# Editing a nanobody against a Mycobacterium tuberculosis fatty-acid-CoA ligase

The nanobody covered a mixed surface on the Mycobacterium tuberculosis fatty-acid-CoA ligase: a helix carrying both polar and hydrophobic side chains, a basic loop leading into it, and a neighbouring strand that ran into a charged loop. All structures and outcomes here were computed rather than measured, with effects on binding estimated by scoring modelled interfaces.

Target sequence: MVDGANHYPEDIEATIQEITGGRVVAIAVPDDRTEKLVTIIELMKRGRTDEEEKNRLRTVKREVASAISRSHRLRVADVVMVAPGSIPVTTSGKVRRSASVERYLHHEFSRLDAMA

Starting nanobody: EVQLVESGGGVVQPGGSLRLSCAASGSISSIDIMAWYRQAPGKQRELVALISRSGKITSADSVKGRFTISRVNAKDTVYLQMNSLRPEDTALYYCYMLGEADGDAYHYWGQGTLVTVSS

The two are predicted to dock like this:
Amino acid sequence: MVDGANHYPEDIEATIQEITGGRVVAIAVPDDRTEKLVTIIELMKRGRTDEEEKNRLRTVKREVASAISRSHRLRVADVVMVAPGSIPVTTSGKVRRSASVERYLHHEFSRLDAMA
Amino acid sequence: EVQLVESGGGVVQPGGSLRLSCAASGSISSIDIMAWYRQAPGKQRELVALISRSGKITSADSVKGRFTISRVNAKDTVYLQMNSLRPEDTALYYCYMLGEADGDAYHYWGQGTLVTVSS
Repeated sequence: MVDGANHYPEDIEATIQEITGGRVVAIAVPDDRTEKLVTIIELMKRGRTDEEEKNRLRTVKREVASAISRSHRLRVADVVMVAPGSIPVTTSGKVRRSASVERYLHHEFSRLDAMA
Repeated sequence: EVQLVESGGGVVQPGGSLRLSCAASGSISSIDIMAWYRQAPGKQRELVALISRSGKITSADSVKGRFTISRVNAKDTVYLQMNSLRPEDTALYYCYMLGEADGDAYHYWGQGTLVTVSS
């Protein structure tokens, strides 16, 4: 459940995966009223320069937020872009949403767009 | 159905102490995070402190050094020891637990316990 509504995280994840092609997890995170939608997206580096990569990341963030708004009528509170392998998974390869919430709340994701 | 039951709130003078507790009244298969949030009158709800199953803690800067979160996994119970209380700590304090089943996240909230710090 995200934003107190009946939105399945798999459907949100699939929408984003159409844009980015990699592993995605959609999570509900406690906020100032109920829960907020946070999306965590694994992205391979594609830009040939730092400036190209920054522009690509900005574009991905905008496109993801727009697609979720159009397809699900949800506002994405945070789009976290990370290196491949950052999202915790089960032994079968399923994303671990609870572990992802835990890492997010502890500020443990290394964000690509934070100029790390 | 799982319910989180908070206790320990009350009225206390500045500089005083209170200990909040919260226990789950049903079965939660796995609890990754236990936490306390608070909401002061006219303000947005904010994280006070959270604690992972392993004991890892994250706390708001405004309470570091004064509040200590702890948990007892065998009892599905979380505590908040609040020392050196200030009027700005006055709020409704909510217990939160993050459960996990088969990789999915489940969010549980208590009804809240009121803490009033009056000068």

Numbering runs sequentially along each chain and follows no antibody scheme. All edits were in the binder, and target residues are labelled as such. Each mutant was built on the incumbent, the best design so far, and its edits were carried forward only if it ranked better.

## I to V at 33, T to D at 58, L to F at 98

The first mutant combined I to V at position 33, T to D at position 58 and L to F at position 98, and it ranked far worse than the start. I33 had rested against target E102, T58 had hydrogen-bonded to target H106, and L98 had packed against target S98 and V101. With all these helix contacts edited together and no reliable pose, no single edit could be blamed.

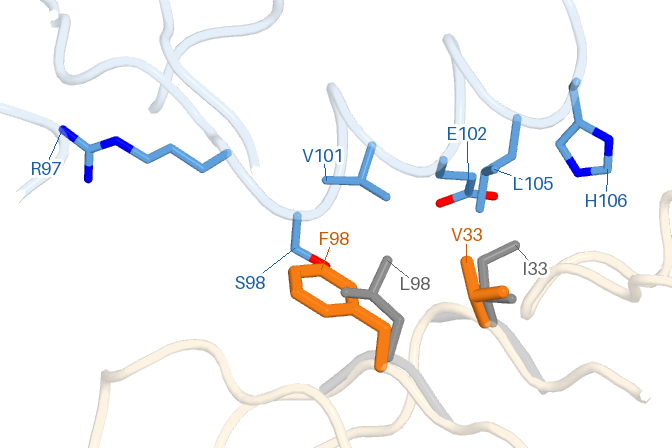
L to F at 98 and I to V at 33, overlaid on the earlier pose, with old side chains gray, new ones orange and target residues, including S98, V101 and E102, blue. Here and below, any dashes link polar atoms that lie close in one sampled model; the text goes by what most predictions agree on, which may be fewer bonds.

## I to R at 33

On its own, I to R at position 33 was predicted to bind far worse. Arginine might seem a natural partner for target E102, which the isoleucine had touched, but no convincing complex emerged. The longer side chain may have lacked room against the helix.

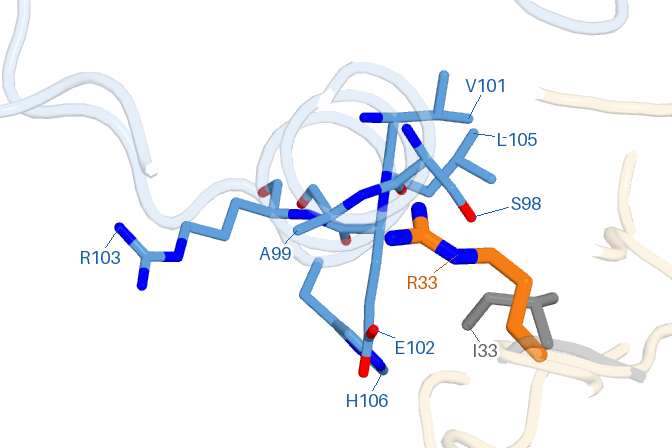
I to R at 33, overlaid on the earlier pose, near target E102, L105 and H106.

## Y to M at 96, D to Q at 104, H to N at 107

Predicted binding was greatly reduced by Y to M at position 96, D to Q at position 104 and H to N at position 107. Y96 had lain against target P30, D104 had formed salt bridges with target K94 and R97, and H107 had hydrogen-bonded to the backbone of target A28. The mutant could not be placed confidently, so the separate costs of losing the rings and the charge stayed unknown.

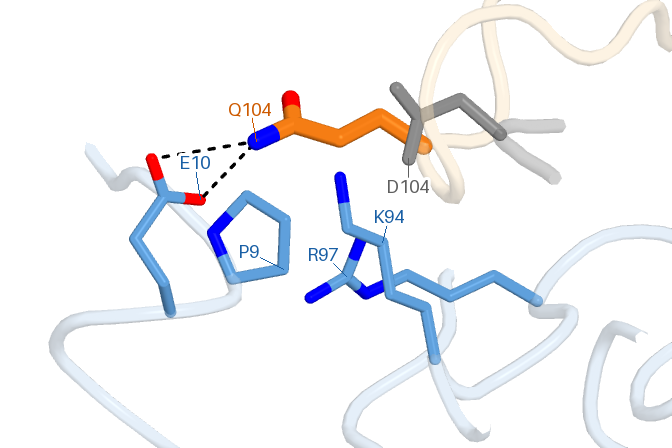
D to Q at 104, with target P9, E10, K94 and R97.

## G to D at 99, D to F at 102

Pairing G to D at position 99 with D to F at position 102 gave a mutant far inferior by the score. G99 had only grazed target S98, and D102 had bonded to target K94 through its own backbone, which a new side chain need not prevent. Those contacts did not explain the drop, and the new pose was too uncertain to help.

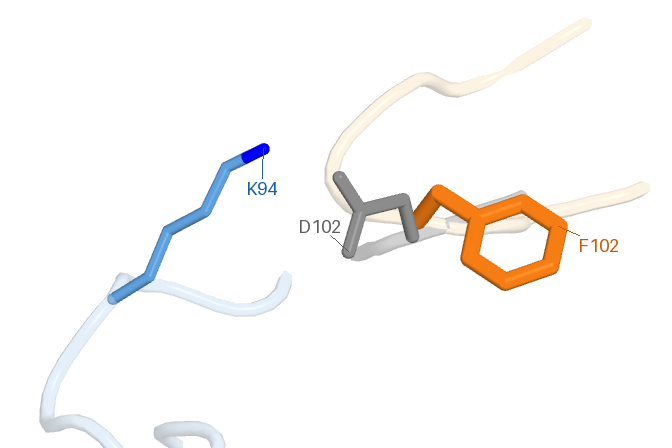
D to F at 102, overlaid on the earlier pose, beside target K94.

## I to Y at 57, T to L at 58, D to Y at 104

With I to Y at position 57, T to L at position 58 and D to Y at position 104, predicted binding was essentially unchanged, and the start remained the incumbent. Position 57 stayed marginal, while L58, lacking a hydroxyl, lost the hydrogen bond to target H106. Y104 gave up the salt bridges but packed against target P9 and E10 and hydrogen-bonded to the latter. Gains and losses may have cancelled.

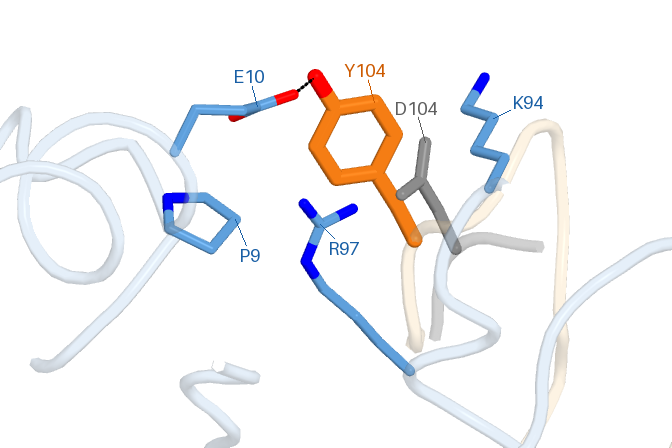
D to Y at 104, with target P9, E10, K94 and R97.

## K to G at 56, D to E at 102

The mutant carrying K to G at position 56 and D to E at position 102 ranked worse. K56 had packed against target H106 and formed a salt bridge with target E108, and glycine could supply neither. Binder E102 kept the backbone bond to target K94. That made the missing lysine the likelier cause, although the pose also shifted and disturbed framework contacts around target P30 to D32.

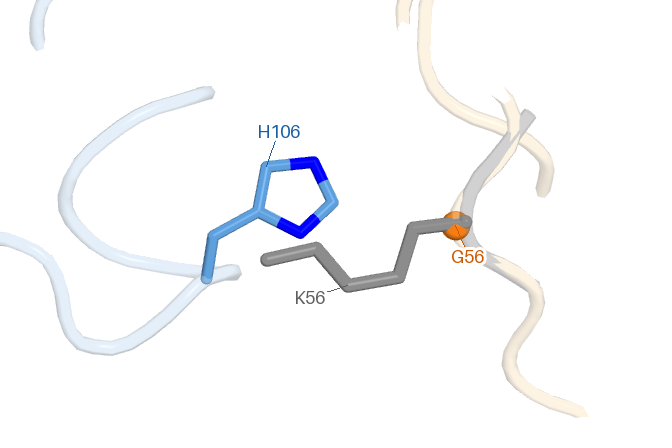
K to G at 56 beside target H106, with the old binder overlaid on the new pose.

## G to A at 99, G to V at 103

G to A at position 99 together with G to V at position 103 ranked better and became the incumbent. Binder A99 still only brushed target S98. V103 kept the backbone-to-backbone hydrogen bond with target R97 and added packing against target K94. Replacing glycines may also have made CDR3 less floppy, but neither edit was tested alone.

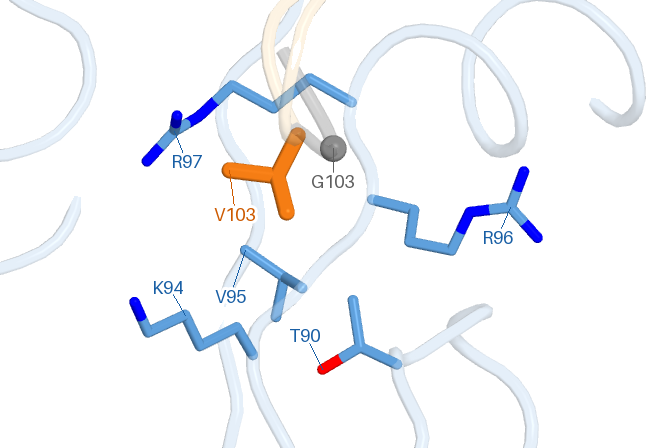
G to V at 103, with target T90 and K94 through R97.

## L to F at 50, Y to F at 96, V to Y at 103

L to F at position 50, Y to F at position 96 and V to Y at position 103 sharply reduced predicted binding. L50 had sat against target L105 and H106, Y96 against target P30, and V103 against target K94. No dependable pose was found. Crowding by the new rings at 50 and 103 was plausible, though the lost hydroxyl at 96 could also have mattered.

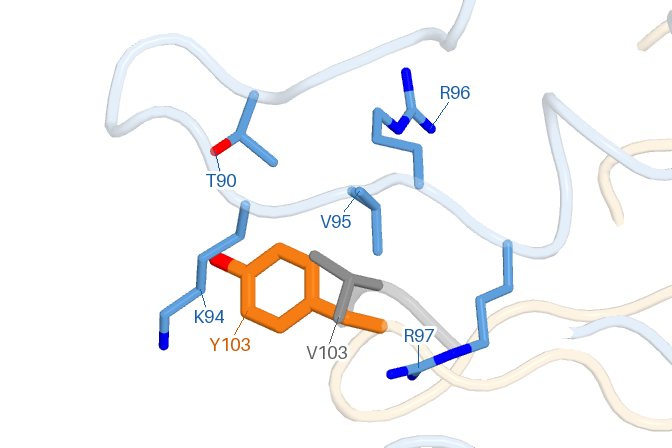
V to Y at 103, with target T90 and K94 through R97.

## D to I at 32, A to P at 101, D to N at 104

Predicted binding was improved by D to I at position 32, A to P at position 101 and D to N at position 104, and all three were kept. Binder D32 had hydrogen-bonded to target S98 but held a negative charge near target E102. Isoleucine packed against both, presumably relieving the repulsion. N104 traded a salt bridge with target R97 for a hydrogen bond, and its backbone bonded to target S98. P101 made no lasting contact, but nearby the backbone of binder A99 gained a bond to target S98, and E100 gained one to the backbone of target A99. The credit belonged to the set.

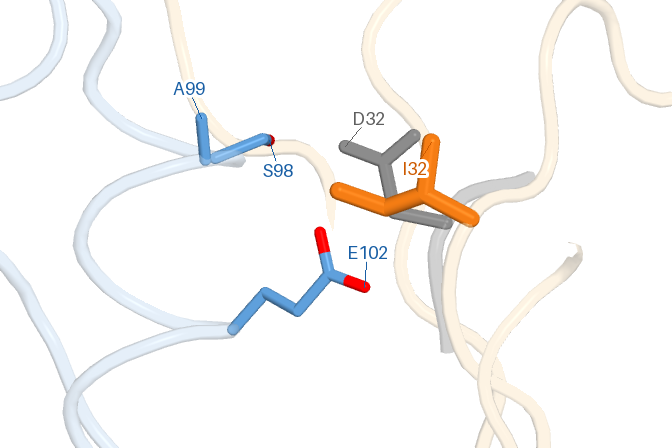
D to I at 32, with target S98, A99 and E102.

## L to N at 98

The single edit L to N at position 98 ranked far worse than the new incumbent. Leucine had covered target S98 and V101, whereas asparagine yielded no trustworthy pose. Since the two are broadly similar in shape, the likely problem was a polar amide where the helix offered a hydrophobic contact.

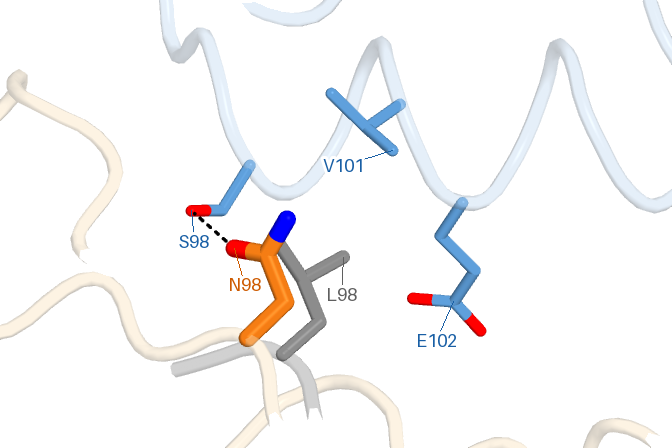
L to N at 98, with target S98, V101 and E102.

## A to N at 105

A mutant with only A to N at position 105 was predicted to bind far worse. Alanine had nestled against target R97 and S98, but asparagine held no stable contact. E100 also lost its packing against target S98 and its bond to target A99, and V103 lost its backbone bond to target R97. The larger, polar residue probably pushed this part of CDR3 out of place.

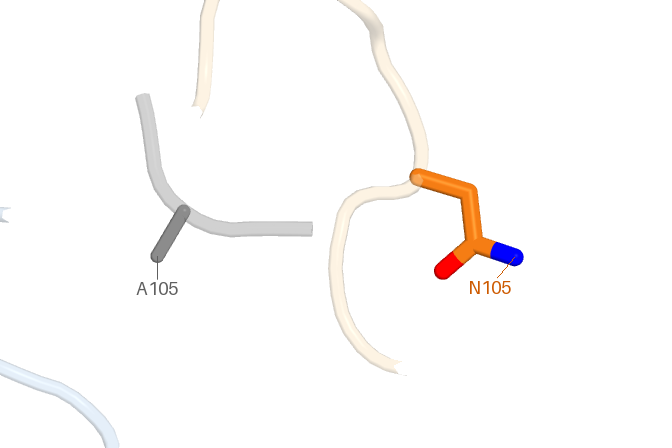
A to N at 105, with the old binder overlaid on the new pose and no target residue close enough to draw.

## I to A at 33

I to A at position 33 was superior by the score and joined the incumbent. Alanine made only glancing contact with target E102, but packing appeared elsewhere: T58 against target H106, L98 against target E102, and E100 against target R96. Trimming this side chain apparently let the surrounding loops settle closer, a reading that also fitted the earlier arginine result.

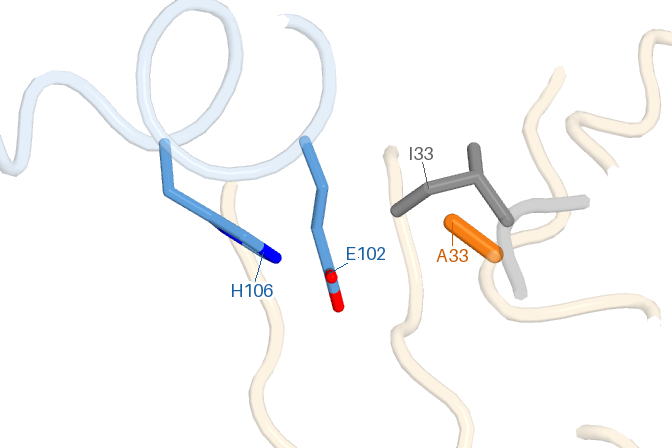
I to A at 33, with target E102 and H106.

## A to Y at 33, V to E at 103

Combining A to Y at position 33 with V to E at position 103 ranked far worse. A33 had scarcely reached target E102, and V103 had bonded to the backbone of target R97. The mutant had no reliable pose. Tyrosine restored bulk where less had helped, though the glutamate could have contributed despite the basic target residues nearby.

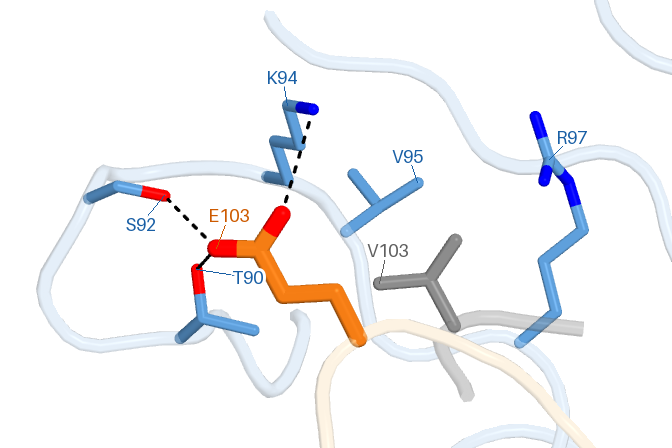
V to E at 103, with target T90, S92, K94, V95 and R97.

## L to V at 50, T to A at 58, Y to K at 96

L to V at position 50, T to A at position 58 and Y to K at position 96 were together far inferior by the score. The first two shortened side chains that had covered the patch at target L105 and H106, removing a hydrogen-bonding hydroxyl. The third put a charge in place of the ring against target P30. Any of these could have hurt, and the complex was too uncertain to say which.

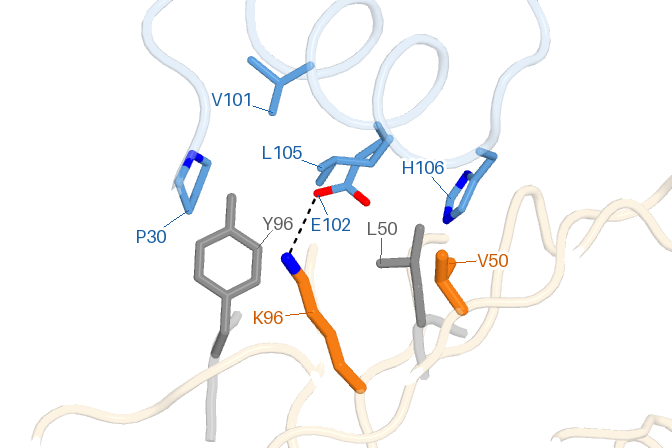
L to V at 50 and Y to K at 96, with target P30, V101, E102, L105 and H106.

## I to F at 32, V to G at 103

After I to F at position 32 and V to G at position 103, predicted binding was much reduced. F32 packed against target S98 and A99, leaving target E102. G103 lost the backbone bond to target R97, and E100 lost its packing against target R96 and its bond to target A99. Glycine had made that backbone bond in the starting design, so its effect seemed to depend on the surrounding residues.

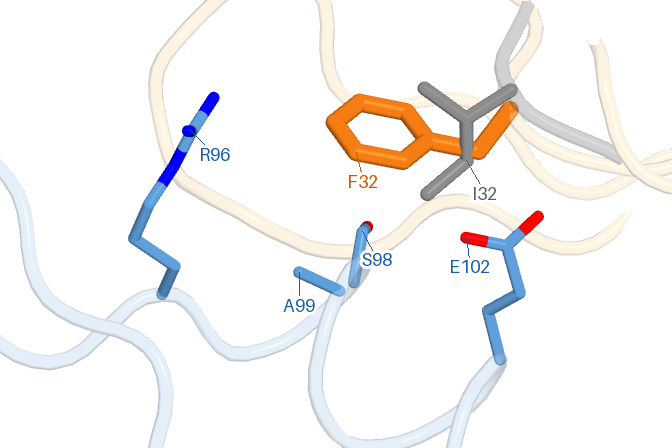
I to F at 32, with target R96, S98, A99 and E102.

## Y to W at 96, L to A at 98, N to Q at 104

The mutant with Y to W at position 96, L to A at position 98 and N to Q at position 104 ranked far worse. Tryptophan kept target P30 and also reached target V101 and L105. However, A98 lost leucine's packing against target S98, V101 and E102, and Q104 lost the hydrogen bond to target R97. The broader ring apparently could not make up for those losses along the helix.

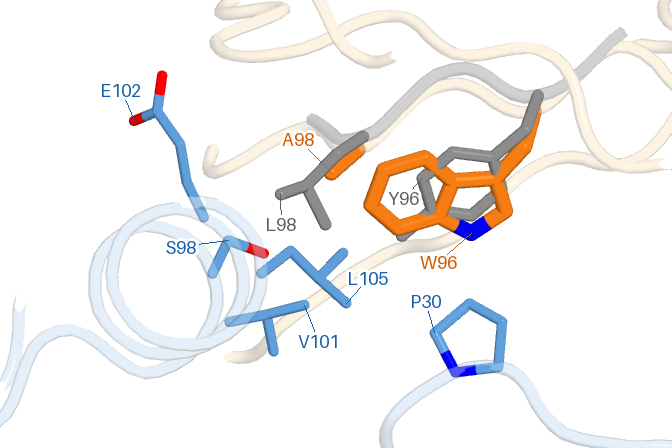
Y to W at 96 and L to A at 98, with target P30, S98, V101, E102 and L105.

## I to F at 32, L to V at 50

I to F at position 32 with L to V at position 50 was predicted to bind worse. V50 still touched target L105 and H106, while F32 packed against target A99 and E102 and left target S98. K56 gained a salt bridge with target E102, but E100 lost its packing against target R96. That loss occurred in both F32 mutants, hinting that the ring disturbed CDR3.

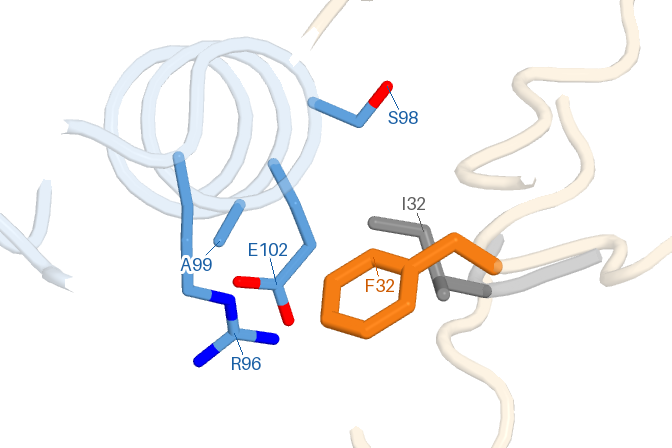
I to F at 32, near target R96, S98, A99 and E102.

## L to F at 50, A to I at 99

L to F at position 50 plus A to I at position 99 ranked far worse. L50 had fitted against target L105 and H106, and the backbone of binder A99 had bonded to target S98. Both edits added bulk near the helix, so crowding was a reasonable guess, but there was no credible pose to check it against.

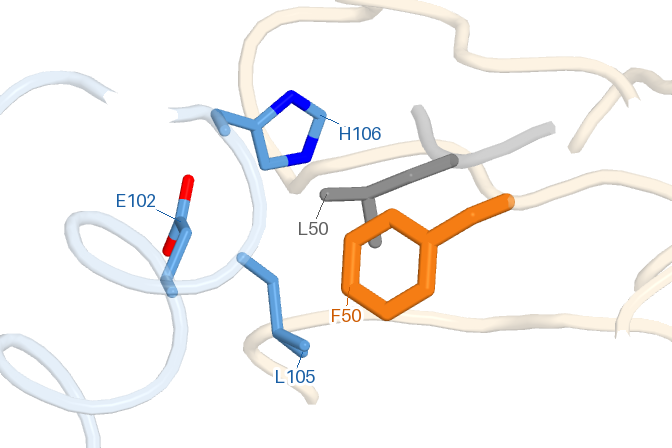
L to F at 50, with target E102, L105 and H106.

## The resulting design and what the target wants

The best design was the incumbent established by I to A at position 33. It differed from the start in carrying I32, A33, A99, P101, V103 and N104, and it ranked far better, with a confidently predicted interface.

Final nanobody: EVQLVESGGGVVQPGGSLRLSCAASGSISSIIAMAWYRQAPGKQRELVALISRSGKITSADSVKGRFTISRVNAKDTVYLQMNSLRPEDTALYYCYMLAEPDVNAYHYWGQGTLVTVSS

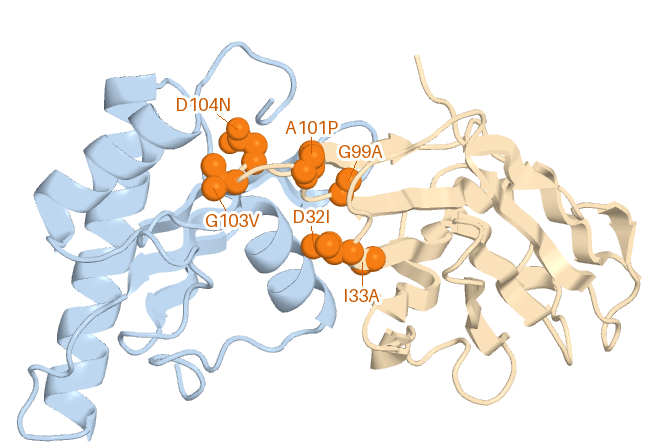
The whole final complex, with the target pale blue, the binder pale orange and the side chains that differ from the start as orange spheres.

Along the target helix, the predictions favored medium-sized aliphatic side chains: L98 against target S98, V101 and E102, I32 against target S98 and E102, and L50 against target L105 and H106. They favored small residues at binder positions 33 and 105. The evidence was cleanest at 33, 98 and 105, where edits were tested alone.

Polar contacts surrounded this core in the favored design. S52 and T58 hydrogen-bonded to target H106, K56 paired with target E108, E100 paired with target R96, and N104 and the backbone of V103 held target R97. Beside the helix, Y37, Y96 and W109 set aromatic rings against target P30, while framework R45 bonded to the backbone of the adjoining loop, although the framework was never varied.

The predictions argued against a large residue at 33, a polar one at 98 and a larger polar one at 105. Less directly, because the edits came in groups, they disfavored an acid or phenylalanine at 32, phenylalanine at 50, alanine at 98 and loss of the lysine at 56.